# Mutations in an antibody Fv directed at mitochondrial glutaredoxin-2

The target was mitochondrial glutaredoxin-2 from *Macrostomum lignano*, possibly a single domain of it.

Target sequence: TKFLCSQKIATMASGDTRNWIEEKIASNKVMMFSKSSCPFCTMAKKALDSCGIAYTVEEIEKRKDCSNIQDTLCSMTKSRTVPQVFINGKYIGGGTETKALADQGKLKALVNG

Starting Fv, numbered sequentially along each chain: VH: QVQLVQSGAEVKKPGASVKVSCKASGYTFTRYAIHWVRQAPGQGLEWMGWIQPINGRTNFAQIFQGRVTLTRDTSISTAYMDLNRLKSDDTAVYYCARMRGPFGGPLDYAMDVWGAGTTVTVSS VL: DIQMTQSPSSLSASVGDRVTITCQASQDIIKFLNWYQQQPGKAPKLLIYDATSLETGVPSRFSGSGSGTDFTFTISSLQPEDIGTYYCQQSLDGRTFGGGTKLEIK

Co-folded model of the target and the binder:
Amino acid sequence: TKFLCSQKIATMASGDTRNWIEEKIASNKVMMFSKSSCPFCTMAKKALDSCGIAYTVEEIEKRKDCSNIQDTLCSMTKSRTVPQVFINGKYIGGGTETKALADQGKLKALVNG
Amino acid sequence: QVQLVQSGAEVKKPGASVKVSCKASGYTFTRYAIHWVRQAPGQGLEWMGWIQPINGRTNFAQIFQGRVTLTRDTSISTAYMDLNRLKSDDTAVYYCARMRGPFGGPLDYAMDVWGAGTTVTVSS
Amino acid sequence: DIQMTQSPSSLSASVGDRVTITCQASQDIIKFLNWYQQQPGKAPKLLIYDATSLETGVPSRFSGSGSGTDFTFTISSLQPEDIGTYYCQQSLDGRTFGGGTKLEIK
């Protein structure tokens, strides 16, 4: 169930953080929220790199508001984990979903479409 | 409430240009892409392209490449579609539509809010 | 370019009938497919997104299924207000609409 995530979202999400996340997503063709040591974040980056796709990454682990960013992403995507990858405004998932799209030969089309 | 309000009907001669406006209200204009879709009389829907208002980035259907220009004015929350070198078969209703983004709903590429359409008639 | 072939082009049915409309994509589009309804004289309205997900406020008699290249839209029990033209639309690479299905009530 996602009750804990939903409850945490309702009590801890910040309007300023949400605005910042939403502006990052809107202003970047490919936007990734990431932690630099995370293996699934590396998987997503490798998938994008293998397709020759440029992307914007925000490494959040050293930020004072890291937990607030994750809580806010959770309210938006129903997942608190990283990575979270957005292409032309659509949440496509984390590392495994990004890799799956690359493996299917569909990732470049989403980026350019 | 979220809405897209389009400019009024236009009558043009072949070879002219037309500019259709689409004013957004009830949401933050810069956070959602605006698509343009047209429909000739008795015909189906034809996608023309989209613009991302925050930075002006665009993408076009290949058939319209070089004839259509998409712009916006973020200070008045308005998107514009310019179509040049008009032909009689450009007679259509032109719609703007918001692509659903990361805010307040499913994170998908669906066009969730549509304008009422602008009729453009091209006649000699 | 991804082509969308929609069938049938028109269809006439009675209130209460089950109505089925199909779309076939020229290549695998996974679940990047939406369904829209356009009533006479009106702008299109989103009904189904991501192939199977019902838009908020849309009656549960509407449904979508399929993935890959073959997609189906169903009205379980046709109502008088369902008259109009229905369009599928792929969203993987650009946007391509099917040709539309004009639905009439007998």

All structures and binding effects described here were computed, and would need to be confirmed by experiment.

## Heavy-chain F103L and L107I; light-chain I30L and G94K

The predicted effect of these mutations on binding was positive, and the mutant became the parent sequence. In CDR-H3, Ile107 extended leucine's packing on target Tyr91 to Met76 and Lys90, while Leu103 loosened phenylalanine's contact with target Glu22. Light-chain Leu30 added target Gln104 to its Lys106 contact, and Lys94 remained peripheral. Broader nonpolar packing may have helped, though no mutation was tested alone.

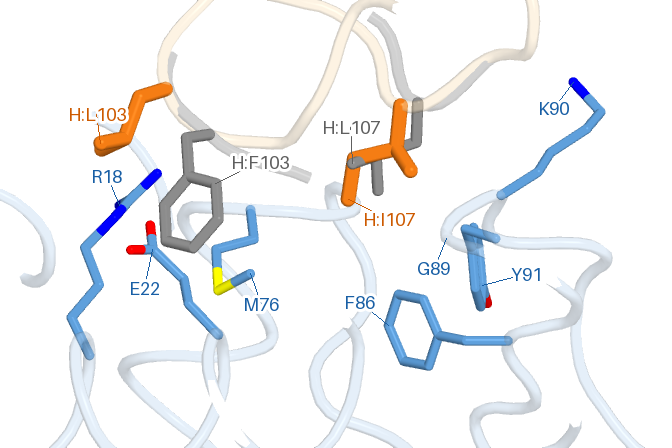
Heavy-chain L107I and F103L near target Glu22, Met76, Lys90 and Tyr91, with old side chains gray, new ones orange and target residues blue. Dashes in these pictures mark polar contacts in a single prediction; the text follows the consensus of the predictions, so the two can differ.

## Heavy-chain R57E and P102Y; light-chain L92Q and D93Y

The computed change in binding was a large decrease, with no reliable pose. Heavy-chain Arg57 had hydrogen-bonded to target Asn88, and Pro102 had packed on Glu22 and Met76. Light-chain Leu92 and Asp93 had rested on the target's C-terminal helix. Reversing Arg57's charge might have relieved repulsion from target Lys29, but any such benefit was outweighed.

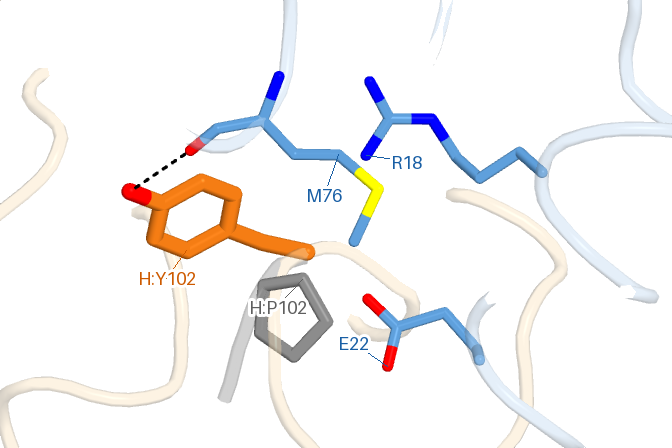
Heavy-chain P102Y beside target Arg18, Glu22 and Met76.

## Heavy-chain I54Y; light-chain D28E and L92E

With these mutations, contact with the target was expected to weaken sharply, and the complex could not be modelled confidently. Heavy-chain Ile54 had packed on target Glu23, Ala26 and Ser27, and light-chain Asp28 on Lys106. Glutamate probably suited target Leu110 poorly compared with light-chain Leu92, since burying a charge is costly.

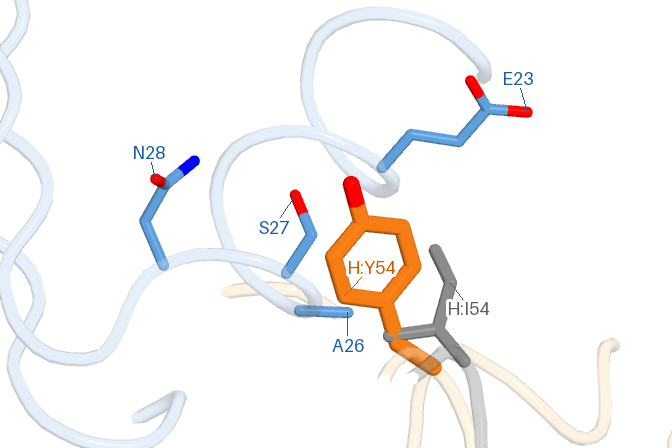
Heavy-chain I54Y, overlaid on the parent's pose, with target Glu23, Ala26 and Ser27.

## Heavy-chain W50Y, D108Y and Y109P; light-chain D93L

The predicted effect on binding was strongly negative, and the pose shifted. Heavy-chain Tyr108 reached target Thr77 and Lys78, and light-chain Leu93 packed on Lys106, Ala109 and Leu110. However, the hydrogen bonds from heavy-chain Trp50 and Tyr109 to the target backbone disappeared, as did Tyr109's packing on Asn88, Lys90 and Leu110. The new contacts apparently could not compensate.

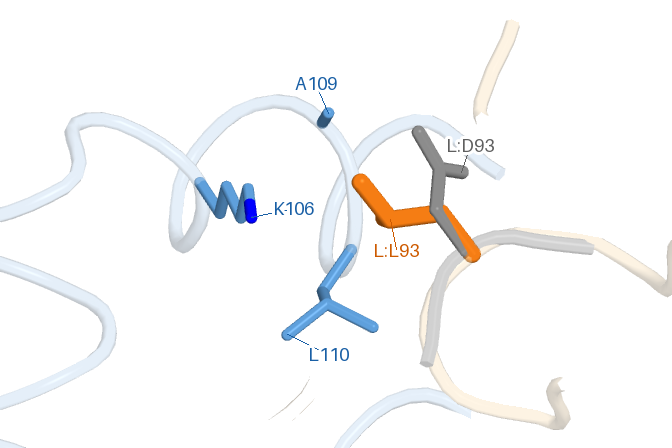
Light-chain D93L with target Lys106, Ala109 and Leu110, the parent overlaid on the new pose.

## Heavy-chain T30D, I54P and D108G

Predicted binding decreased. Of Ile54's partners on the target helix, the shorter proline kept only Ala26, while positions 30 and 108 stayed marginal. Heavy-chain Arg31 also lost a salt bridge to target Glu23, and Ile107 its packing on Tyr91. These losses may have outweighed new contacts at target Asn88 and Gly113.

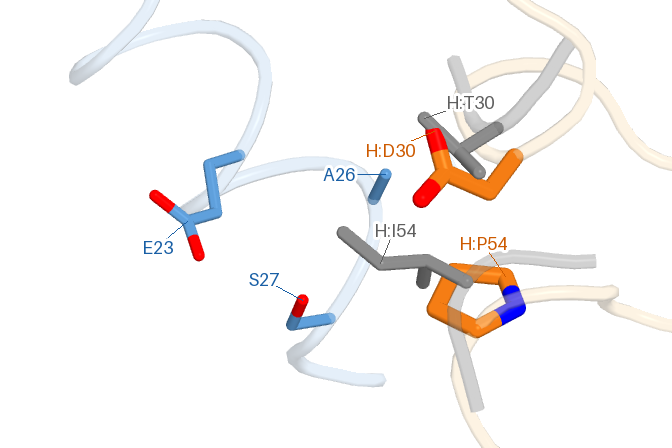
Heavy-chain I54P and T30D near target Glu23, Ala26 and Ser27.

## Heavy-chain R57K, I107L and D108N; light-chain L30I

Once these were applied, the modelled interaction weakened greatly, leaving no dependable pose. Two mutations merely restored starting residues. Lysine kept the charge of heavy-chain Arg57 but lacked its guanidinium group, perhaps costing the hydrogen bond to target Asn88. The contacts did not explain so large a loss from conservative changes.

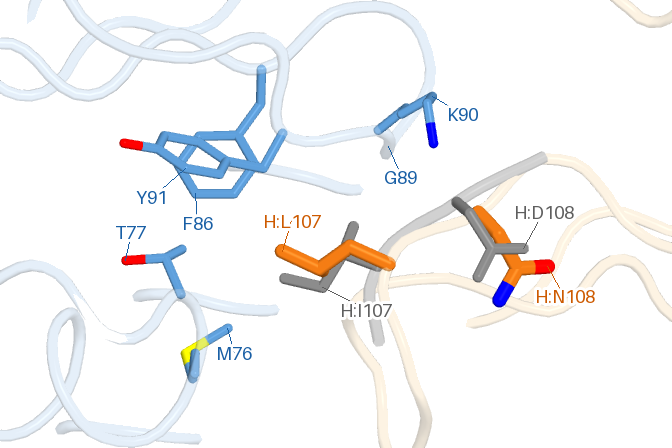
Heavy-chain I107L and D108N near target Met76, Lys90 and Tyr91.

## Heavy-chain T30P and D108Y; light-chain D28Y

The computed effect on binding was strongly negative, and the Fv's placement became uncertain. Both heavy-chain positions had only grazed the target, whereas light-chain Asp28 had packed on target Lys106 and hydrogen-bonded to it through its own backbone. Proline and two bulky rings may have disturbed the loops, but the cause was unresolved.

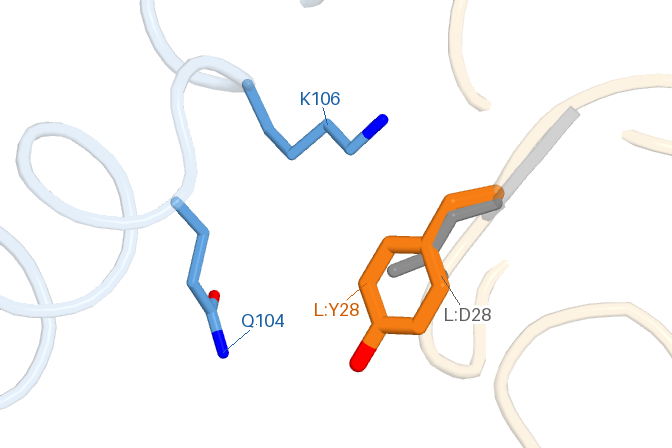
Light-chain D28Y, overlaid on the parent's pose, with target Gln104 and Lys106.

## Heavy-chain T30V; light-chain D28H and D50F

The expected change in binding was a steep decrease, without a credible pose. Heavy-chain Thr30 had been peripheral, but the light chain lost two acids facing target lysines: Asp28 beside Lys106, and Asp50, which had formed a salt bridge with Lys90. Poorer charge complementarity was a plausible cause.

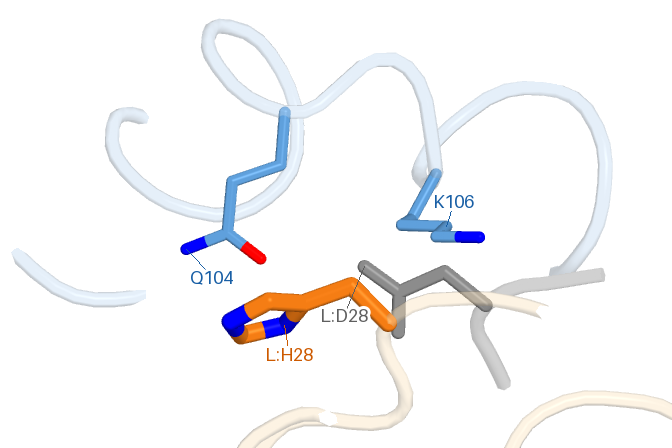
Light-chain D28H beside target Gln104 and Lys106.

## Heavy-chain I107V; light-chain F32L, K94I and R95Y

In this mutant, predicted contact weakened severely, and no trustworthy pose emerged. Heavy-chain Ile107 and light-chain Phe32 had both packed on target Lys90, and smaller side chains may have left gaps there. Light-chain Lys94 and Arg95 had scarcely reached target Gly113.

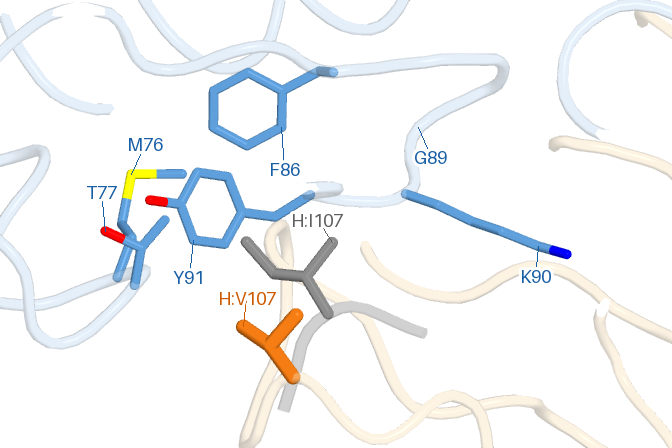
Heavy-chain I107V near target Met76, Lys90 and Tyr91.

## Heavy-chain M99L, I107Q and D108N

The modelled effect on binding was positive, and this mutant became the parent sequence. Gln107 exchanged packing on target Met76, Lys90 and Tyr91 for packing on Ile92 and a backbone-to-backbone hydrogen bond with Tyr91. Positions 99 and 108, previously marginal, engaged target Lys90, Leu99 by packing and Asn108 through its backbone. CDR-H3 thus appeared to settle along the target strand. D108N had also occurred in a much poorer mutant, so it was no guarantee of improvement.

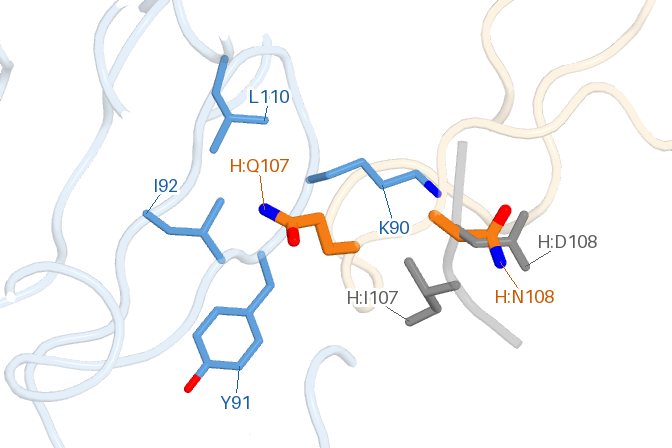
Heavy-chain I107Q and D108N with target Lys90, Tyr91 and Ile92, the parent overlaid on the new pose.

## Heavy-chain W50D, N55H, G105L and P106I

Computed binding fell sharply, and the pose was indeterminate. Trp50, Asn55 and Gly105 had hydrogen-bonded to the backbone of target Gly113, Ala26 and Tyr91, respectively. Aspartate could not supply tryptophan's donor group, and losing Pro106 may have loosened the loop beside the target strand.

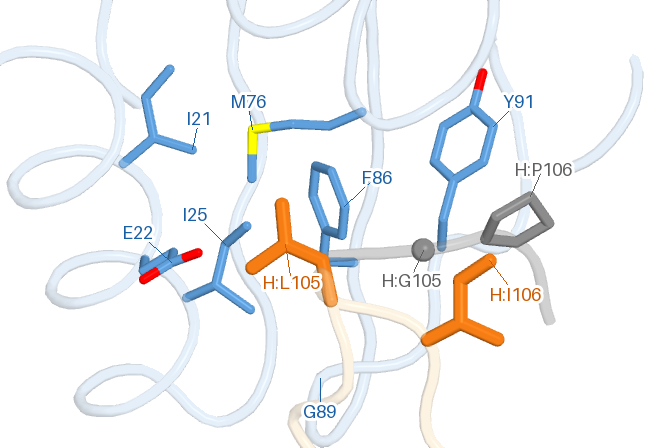
Heavy-chain G105L and P106I near target Met76, Phe86 and Tyr91.

## Heavy-chain Q52S, N59Q, G101E and G105Q

When these were introduced, contact was expected to weaken markedly, and no convincing complex resulted. Gln52 had hydrogen-bonded to the backbone of target Asn88, and Asn59 to that of Asn112 and Gly113. Altering side-chain length may have broken these bonds, while replacing two glycines may have constrained CDR-H3.

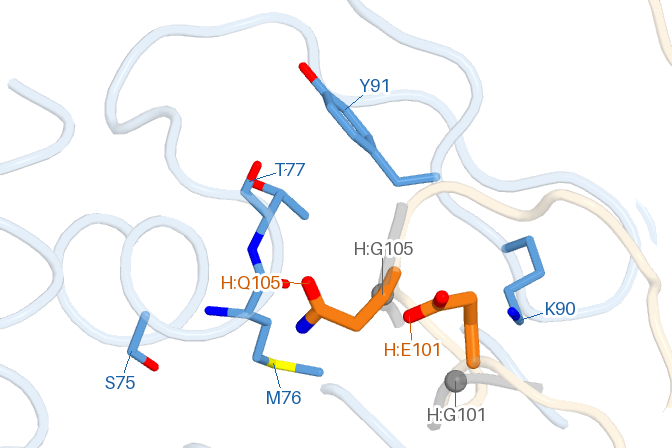
Heavy-chain G105Q and G101E, overlaid on the parent's pose, near target Met76, Lys90 and Tyr91.

## Heavy-chain G104W and N108Q; light-chain F32L

The predicted effect on binding was negative. Both heavy-chain positions kept their backbone bonds, and Trp104 added packing on target Glu22 and Met76. However, heavy-chain Arg31 and Ile54 ceased packing on Glu22, possibly displaced by the indole. Light-chain Leu32 also gave up most of phenylalanine's contact with target Leu110.

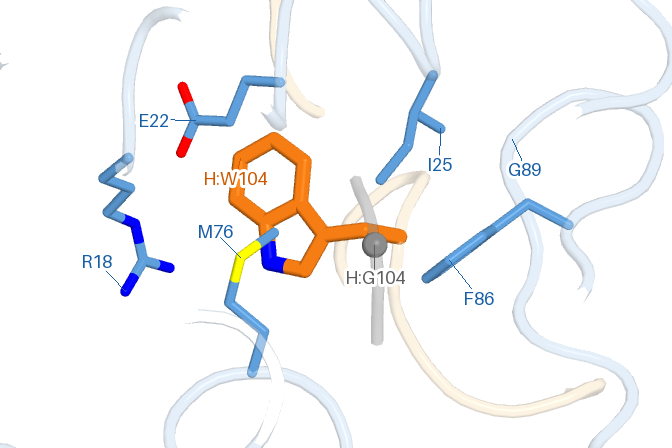
Heavy-chain G104W near target Glu22, Met76 and Gly89.

## Heavy-chain I54L; light-chain D28Y and L30P

The modelled change in binding was a decrease. Heavy-chain Leu54 broadened its packing from target Glu22 to include Glu23 and Ala26, and light-chain Tyr28 added Gln104 while retaining Lys106. Against this, light-chain Pro30 largely withdrew from Gln104 and Lys106, and heavy-chain Gln52 lost its bond to target Asn88, losses that perhaps mattered more.

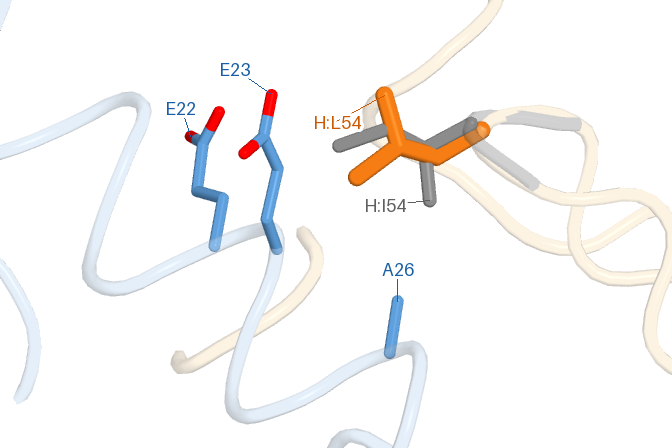
Heavy-chain I54L beside target Glu22, Glu23 and Ala26.

## Heavy-chain P102A and G105T; light-chain D93T and R95N

With these in place, predicted binding persisted about unchanged, and the parent sequence was retained. Heavy-chain Thr105 preserved the backbone bond to target Tyr91, so glycine was not essential there. Light-chain Thr93 traded a hydrogen bond to target Asn112 for bonds to the backbone of Ala109 and Gly113. The other two positions had contributed little contact.

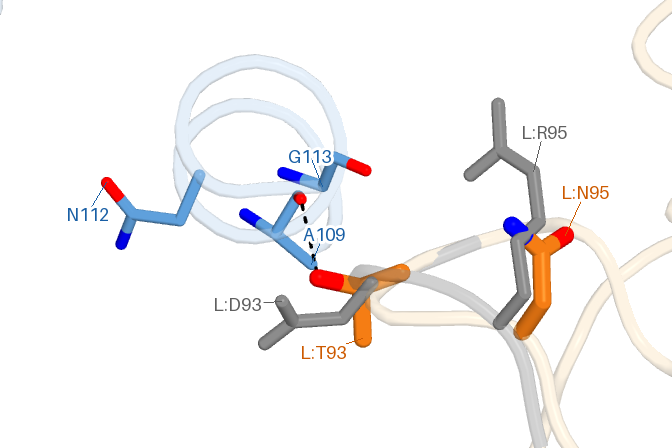
Light-chain D93T and R95N near target Ala109, Asn112 and Gly113.

## Heavy-chain G105D, Q107I and Y109L

The computed effect on binding was positive, making this mutant the parent sequence. Asp105 and Ile107 both retained backbone bonds to target Tyr91. Ile107 added packing on target Lys90 to that on Ile92, and heavy-chain Pro106 gained Thr77. A β-branched residue may have suited this strand-like arrangement, although Leu109 relinquished most of tyrosine's packing on target Lys90 and Leu110.

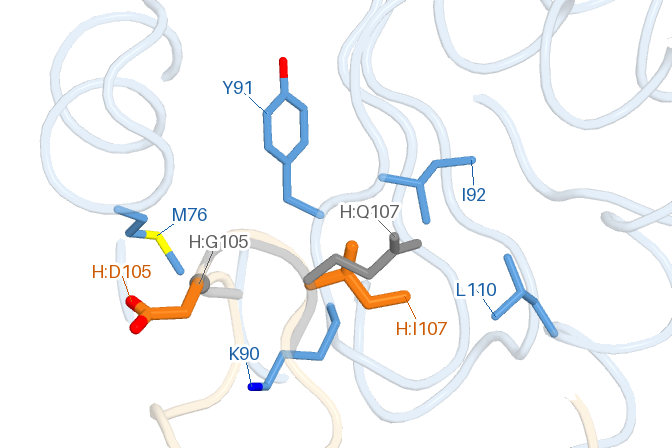
Heavy-chain Q107I and G105D near target Lys90, Tyr91 and Ile92.

## Heavy-chain I54Y, R57Q, N59S and L103K

Predicted binding decreased greatly, and the pose moved. Leu103 had nestled against target Glu22, Ile25, Ala26 and Gly89, whereas lysine, probably too polar for that patch, only brushed Arg18. Gln57 lost arginine's bonds to the backbone of target Ala26 and Ser27, and Ser59 lost asparagine's to Asn112 and Gly113. Tyr54's new packing on target Ala26 and Ser27 did not make up the difference.

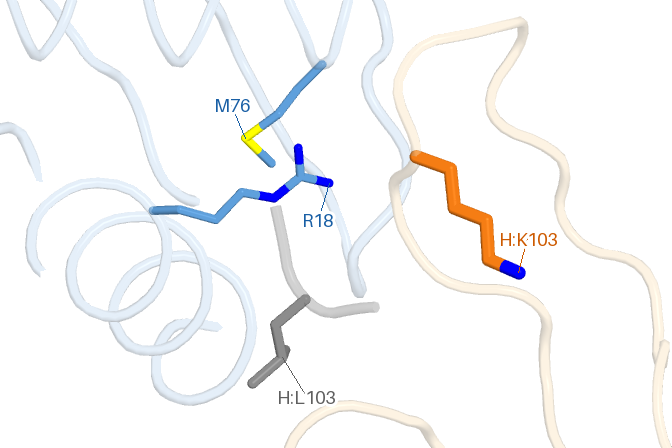
Heavy-chain L103K with target Arg18 and Met76, the parent overlaid on the new pose.

## The final sequence and the target's preferences

The best design carried heavy-chain M99L, F103L, G105D, L107I, D108N and Y109L with light-chain I30L and G94K. It was predicted to bind far better than the starting Fv, through a confidently modelled interface.

Final Fv: VH: QVQLVQSGAEVKKPGASVKVSCKASGYTFTRYAIHWVRQAPGQGLEWMGWIQPINGRTNFAQIFQGRVTLTRDTSISTAYMDLNRLKSDDTAVYYCARLRGPLGDPINLAMDVWGAGTTVTVSS VL: DIQMTQSPSSLSASVGDRVTITCQASQDILKFLNWYQQQPGKAPKLLIYDATSLETGVPSRFSGSGSGTDFTFTISSLQPEDIGTYYCQQSLDKRTFGGGTKLEIK

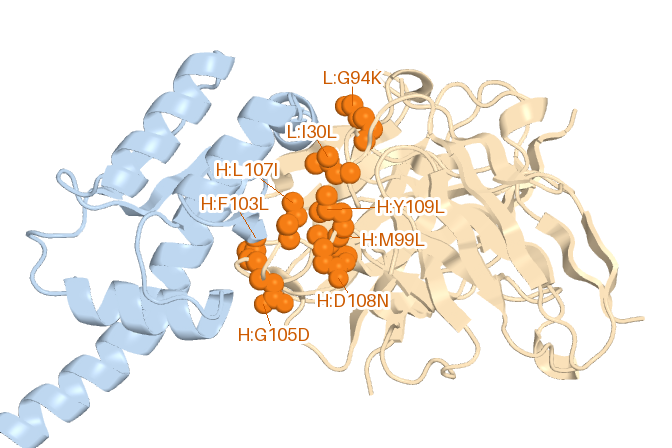
The final complex, with the target pale blue, the binder pale orange and side chains that differ from the start as orange spheres.

The predictions favored a CDR-H3 that hydrogen-bonded through its backbone along target Gly89 to Tyr91. Nonpolar heavy-chain side chains flanked it: Leu99 and Ile107 against the stem of target Lys90, Ile107 also on Ile92, and Leu103 by Ile25 and Ala26. Heavy-chain Trp50, Gln52, Asn55, Arg57 and Asn59 supplied donors to the target backbone, and Arg31 paired with target Glu22. On the target's C-terminal helix, the models favored hydrophobic light-chain Leu30, Phe32 and Leu92, with Asp28 beside target Lys106.

Because mutations always came in groups, the cautions remained inferences. The predictions disfavored replacing the CDR-H2 donors, putting charges at heavy-chain 103 or light-chain 92, shrinking light-chain Phe32, removing the light-chain acids facing target lysines, and adding aromatic bulk or proline at the expense of existing contacts.